Biochemist: A loop histidine stands out at this site on epoxyqueuosine reductase QueH from Synergistota, our target for a 64-residue minibinder.

The target sequence: MKSLLLHICCAPDGTIPWTALIEEGYDVTGYFYGLNIHPEAEYIRRKEAVEKLASSLSRPLAIEPYDPQIWFKRTAILASEPEGGARCTLCFELQLEGAAKKAAELSYSWLCTTLTISPHKDPERINALGEAVATRYGLRWLHKVWRKNNGFVRSVKASHELGLYRQNYCGCSYSAKTTETRR

The starting binder: NNNIDMALNRKDLIKVFIEEFGLSRKQAKDIMDKYYADLEEDPTMSLSLNVLKIIVEDYLYYYQ

This is the structural model for those sequences.
Amino acid sequence: MKSLLLHICCAPDGTIPWTALIEEGYDVTGYFYGLNIHPEAEYIRRKEAVEKLASSLSRPLAIEPYDPQIWFKRTAILASEPEGGARCTLCFELQLEGAAKKAAELSYSWLCTTLTISPHKDPERINALGEAVATRYGLRWLHKVWRKNNGFVRSVKASHELGLYRQNYCGCSYSAKTTETRR
Amino acid sequence: NNNIDMALNRKDLIKVFIEEFGLSRKQAKDIMDKYYADLEEDPTMSLSLNVLKIIVEDYLYYYQ
Repeated sequence: MKSLLLHICCAPDGTIPWTALIEEGYDVTGYFYGLNIHPEAEYIRRKEAVEKLASSLSRPLAIEPYDPQIWFKRTAILASEPEGGARCTLCFELQLEGAAKKAAELSYSWLCTTLTISPHKDPERINALGEAVATRYGLRWLHKVWRKNNGFVRSVKASHELGLYRQNYCGCSYSAKTTETRR
Repeated sequence: NNNIDMALNRKDLIKVFIEEFGLSRKQAKDIMDKYYADLEEDPTMSLSLNVLKIIVEDYLYYYQ
């Protein structure tokens, strides 16, 4: 049985990848980073949804202790960057670094992410970031483009049927505020 | 909410987006290209109007 840590960016995006990896024979543990999600009330809503998903699958879930100042300190130099630019690329990398560190701590061999289910994100960029991060931590990266074969549509259906909370913005305070760009 | 059989093809889904959600044909085609690029018929899958609404709202937020 191959041990795999699955980075879960949000509960709806986790529905299809988690079940697919179980069916492929991986021993899957979910990992929720969360430091990129603000304010704390929104973080709690998303964390509880990921916990609900993990419970429905009877699978373990690791949750990064919530200390968003770590994320703000790392991203501050890019505060003025536009949405979808360099700050968001760093945000993906920080989430994947957290997952890779946790996988190494648990002596897991494989790392994967749910981020490639989104029709709004570049799966080549995400898989390249993941491979680089996994290599730095001595892990194997599982390359997936989860939105293929109706993956996003299936995730919307599955999350709706499970009653999972669905967010209406990316998650960080920069994506929710007008100090950089209004959304 | 009414279920719609996922066995509908591209043409039928475009018709649903136009008739049920008031989208233009251009918008409906764009949703198919962005969200259903690898659409295959699946007679065991059903989509509610609520699920389709979520996809339409996501499209309008990001691309309109």

How do they meet?

Structural biologist: That histidine, target H120, touches binder Y35, D58, Y62 and Y63. Binder Y36, L47, V51, I54 and I55 lie against a target helix carrying V153, V156, K157 and H160. Every structure and binding effect here is computed, not measured.

Biochemist: Can the binder substitution D58N be regarded as beneficial for engaging the target?

Structural biologist: No, it is predicted to be inconsequential. In helix 3, asparagine keeps the aspartate's hydrogen bond to target H120 and adds contact with target F152, so the negative charge seems unnecessary. The starting design stays.

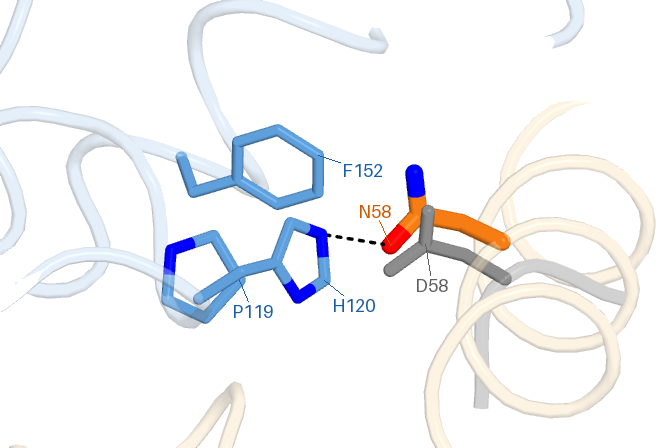
Binder D58N near target P119, H120 and F152, with the old side chain gray, the new one orange and target residues blue. The close-ups each come from a single predicted structure, whose polar contacts are dashed; the description keeps to bonds found in a majority of the models.

Biochemist: Is the Y61L/Y62Q variant a stronger binder?

Structural biologist: No, it is expected to bind about as well, and is set aside. In helix 3, binder Y61 only grazes target N168 and R183, while leucine rests against N168. Glutamine at 62 lies against target H120 as tyrosine does. Neither ring appears essential.

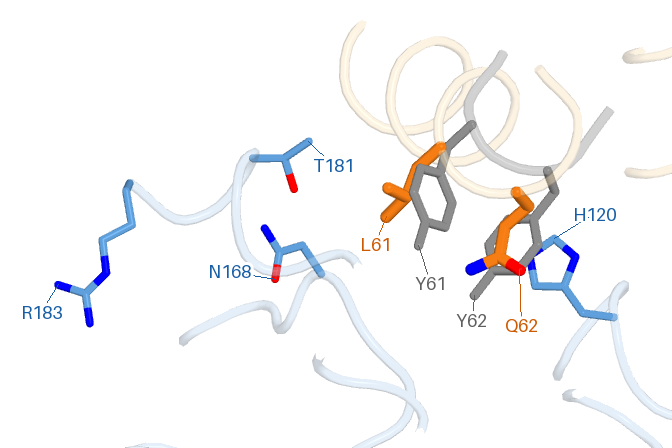
Binder Y61L/Y62Q with target H120, N168, T181 and R183.

Biochemist: Does L47Q/I55W make this binder stickier?

Structural biologist: No, far less sticky in the prediction, so we keep the start. Binder L47, in strand 2, touches target V153 and K157, whereas glutamine finds no lasting partner. In helix 3, I55 touches target V153; tryptophan also reaches P119 and F152, and the binder sits differently. Lost hydrophobic contact or added bulk could be responsible, but this trial cannot separate them.

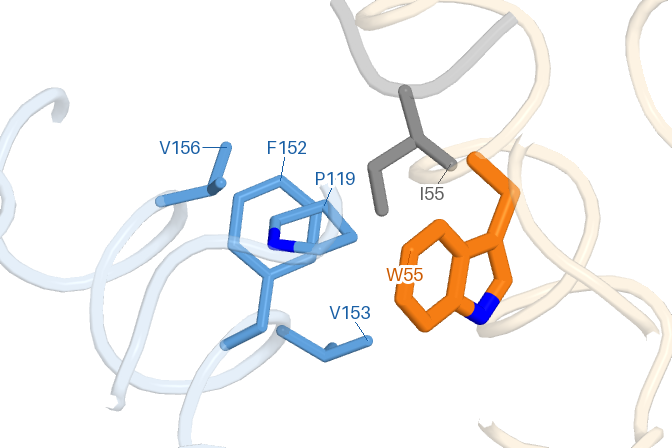
Binder I55W with target P119, F152, V153 and V156.

Biochemist: Is V16I/E40G tolerated without loss of affinity?

Structural biologist: Yes, with predicted affinity essentially unchanged. Position 16, in helix 1, has no stable target contact either way, and glycine removes loop residue E40's faint touch on target N150. Contacts appear elsewhere, including binder D38 with target N149, without evident benefit. Neither substitution is kept.

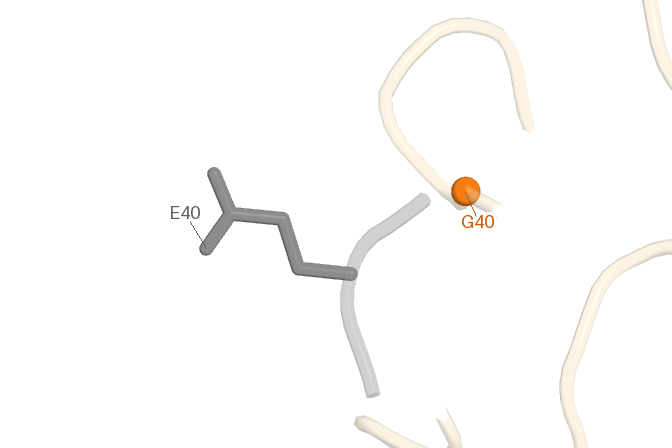
Binder E40G, with the old binder laid onto the new pose and no target residue near enough to draw.

Biochemist: True or false: M6Q/K34R would boost affinity for the target.

Structural biologist: True, computed affinity goes up, making this the best design so far. Position 6, in strand 1, holds no target contact before or after, and arginine at 34, in helix 2, only brushes target P119, as lysine does. Elsewhere, binder M45 gains target N150 and V153, and binder N50 gains target H160, while binder L47 and V51 lose target K157 and H160, respectively. These shifts don't clearly explain the gain, and neither substitution can be credited alone.

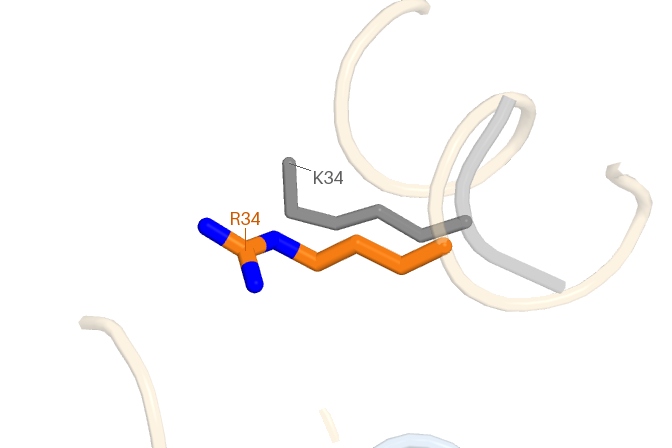
Binder K34R, with no target residue close enough to show.

Biochemist: What does D58L/Y63H do to the strength of the complex?

Structural biologist: It greatly weakens the modelled complex against the best design so far, and is dropped. Both original helix 3 residues hydrogen-bond to target H120. Leucine cannot, and lies against target F152 and R166, while the new histidine hardly reaches H120. Losing both polar partners plausibly hurts, though each substitution's share is unknown.

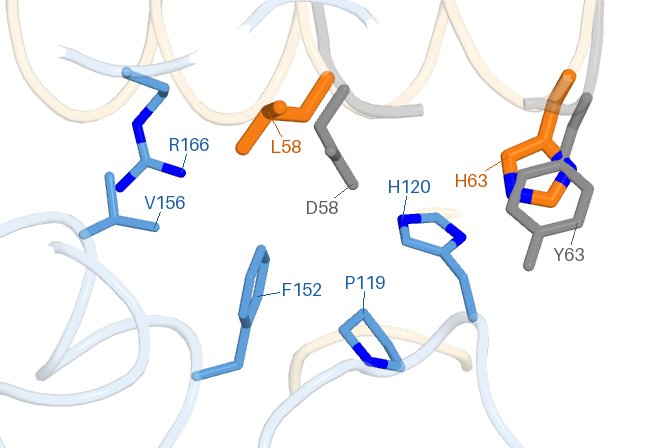
Binder D58L/Y63H with target P119, H120, F152, V156 and R166.

Biochemist: Can V51W be considered beneficial?

Structural biologist: No, it is predicted to be severely detrimental, so valine stays. In helix 3 it nestles against target V156 and K157. With tryptophan, the binder cannot be placed reliably, so its contacts are unknown. The large ring probably lacks room between the two helices.

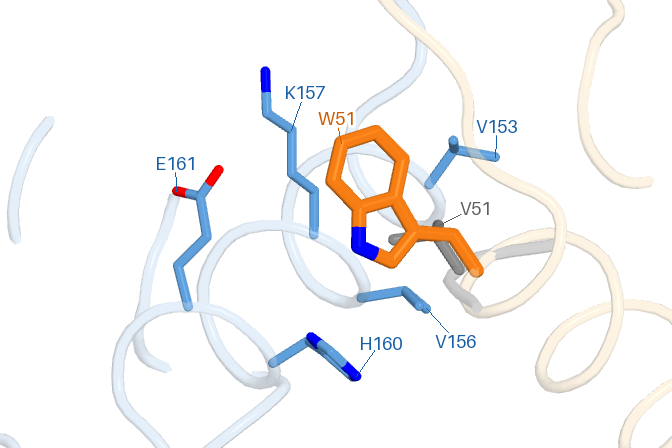
Binder V51W with target V153, V156, K157, H160 and E161.

Biochemist: Is the Y62S variant a stronger binder?

Structural biologist: No, its predicted binding is about the same, and it isn't adopted. Serine trades the tyrosine's packing against target H120 for a hydrogen bond to it. As with glutamine earlier, a polar side chain seems adequate here.

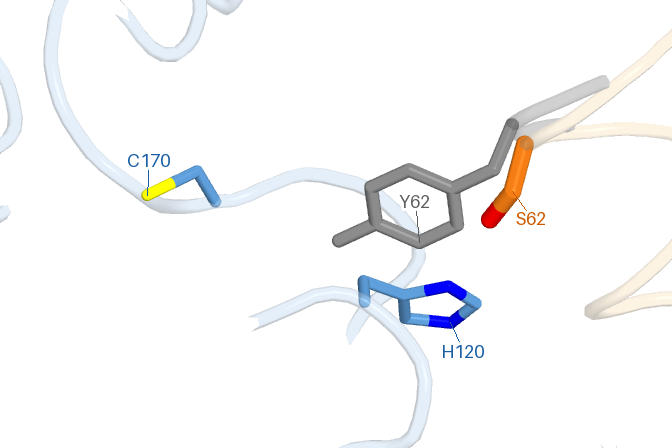
Binder Y62S with target H120 and C170.

Biochemist: Does D58Q make the binder stickier?

Structural biologist: No, about equally sticky as modelled, so aspartate remains. The longer glutamine still touches target H120 and F152 but loses the hydrogen bond to H120. That bond alone therefore seems dispensable, at least with binder Y63 in place.

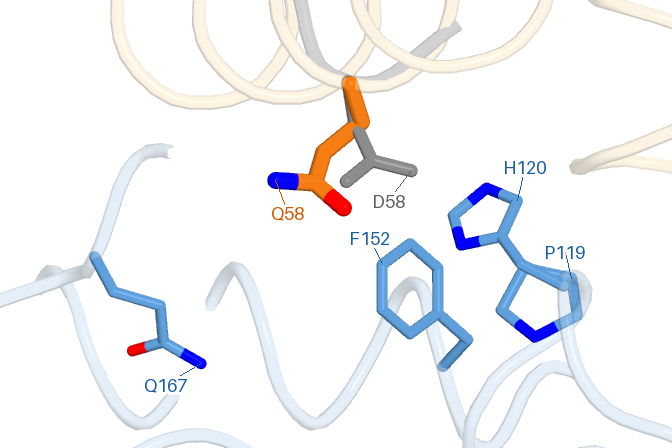
Binder D58Q with target P119, H120, F152 and Q167.

Biochemist: Is D38Y tolerated without loss of affinity?

Structural biologist: No, much predicted affinity is lost, and the variant is discarded. In the best design so far, this loop aspartate rests against target N149 and hydrogen-bonds to its backbone. Tyrosine leaves no trustworthy arrangement of the complex. I infer that a short polar group suits this close approach to the target loop.

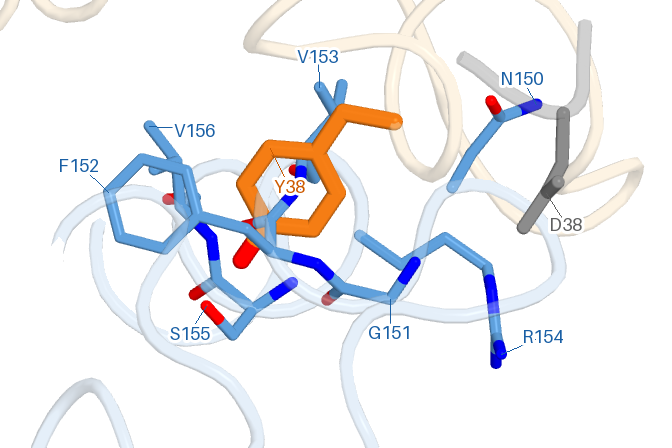
Binder D38Y laid onto the earlier design's pose, with target N150 through V156.

Biochemist: True or false: Y35L would raise affinity.

Structural biologist: False; computed affinity goes down, so tyrosine stays. From helix 2, its ring spans target P119, H120 and F152. Leucine keeps F152 and reaches target V153 but leaves the other two. Binder D38 gains a salt bridge to target R147 while losing its bond to the backbone of target N149, among other shifts. A broad aromatic face probably covers the proline and histidine better.

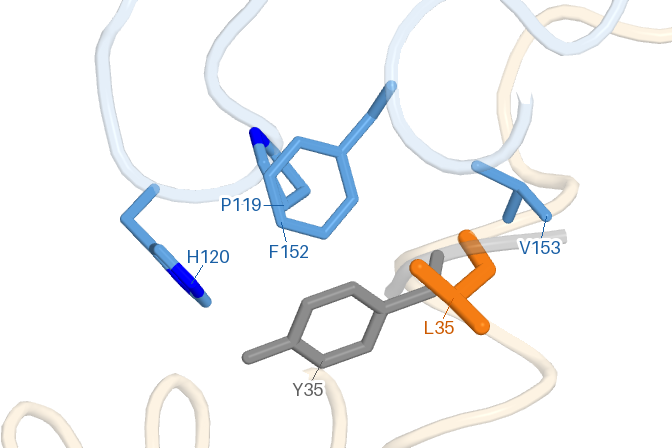
Binder Y35L with target P119, H120, F152 and V153.

Biochemist: What does D38W do to the strength of the complex?

Structural biologist: It is predicted to weaken it sharply, and is not kept. The aspartate that bonds to the backbone of target N149 is gone, and no dependable binding geometry emerges. Together with tyrosine, this suggests that large rings fit poorly, though crowding and the missing bond can't be told apart.

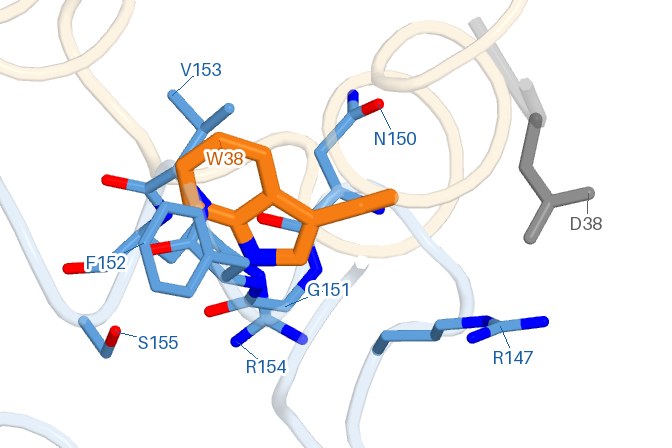
Binder D38W laid onto the earlier design's pose, with target R147 and N150 through S155.

Biochemist: Can V51D/Y62T be regarded as beneficial for engagement?

Structural biologist: No, it is strongly detrimental in the prediction, and is dropped. Aspartate at 51 hydrogen-bonds to target H160 but gives up valine's packing against target V156 and K157. Threonine at 62 still touches target H120. Since 62 tolerates other substitutions, I suspect the cost of placing a charge on a nonpolar patch, but this trial doesn't isolate it.

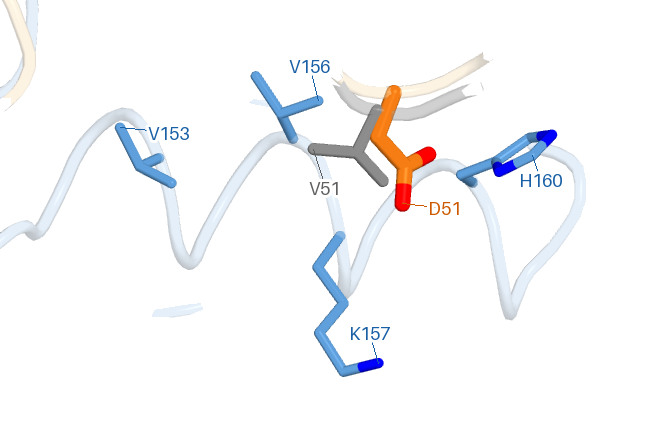
Binder V51D with target V153, V156, K157 and H160.

Biochemist: Is the Y36F variant a stronger binder?

Structural biologist: Yes, predicted to be stronger, and it becomes the best design so far. Either ring at this loop position lies against target V153, and binder V51 now regains target H160. Removing the hydroxyl may suit the target valine's hydrophobic surface.

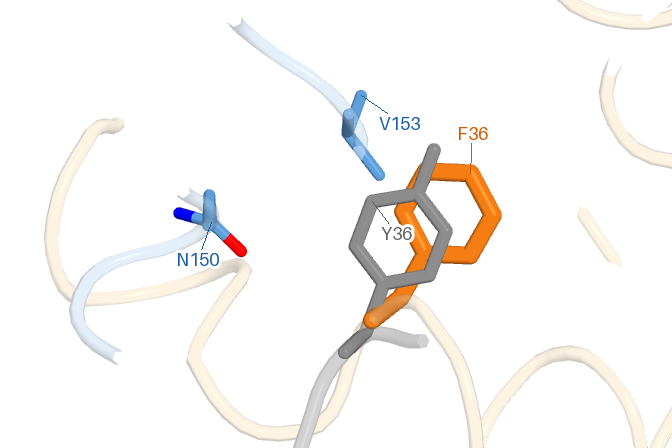
Binder Y36F with target N150 and V153.

Biochemist: Does P43K make this binder stickier?

Structural biologist: Yes, far stickier by prediction, and it is carried forward. Neither proline nor lysine in this loop keeps a target contact, so the effect looks indirect. Binder N3 gains a hydrogen bond to target H160, and binder D5 forms a salt bridge with target K157, though it also nears the like-charged target E161. A backbone hydrogen bond between binder D38 and target N150 disappears. Replacing rigid proline may let the binder settle differently, but the contacts don't establish that.

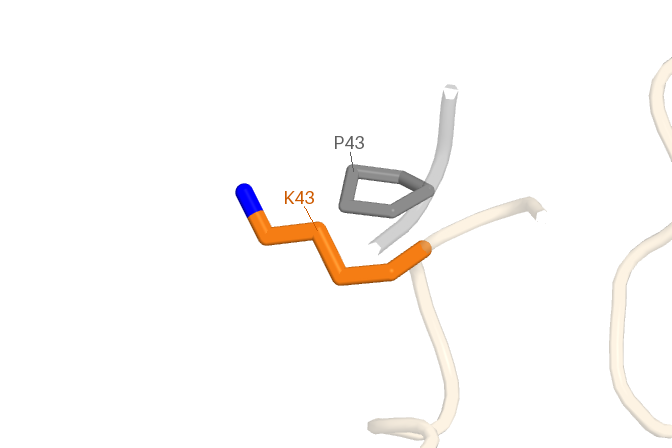
Binder P43K, with no target residue near enough to draw.

Biochemist: Which design comes out best overall?

Structural biologist: The M6Q/K34R/Y36F/P43K variant, predicted to bind far better than the start, with a confidently modelled interface.

Its sequence: NNNIDQALNRKDLIKVFIEEFGLSRKQAKDIMDRYFADLEEDKTMSLSLNVLKIIVEDYLYYYQ

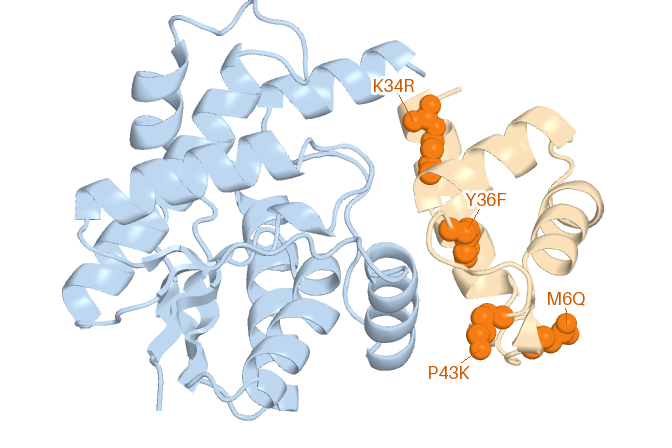
The final complex, with the target pale blue, the binder pale orange and the M6Q/K34R/Y36F/P43K side chains as orange spheres.

Biochemist: So what does this target want from a binder?

Structural biologist: Around target P119, H120 and F152, the predictions favor an aromatic residue at binder 35, and a polar one at 58 alongside Y63, which hydrogen-bonds to H120. Binder 62 is more forgiving. Along the target helix from V153 to H160, they favor hydrophobic packing from binder F36, M45, L47, I54, I55 and a compact V51, supplemented by polar contacts from N3 and D5. They also favor short binder D38 against target N149 and, without firm target contact, lysine over proline at 43 and the Q6/R34 pair.

They argue against large rings at binder 38 or 51, leucine at 35, and the combinations L47Q/I55W, D58L/Y63H and V51D/Y62T.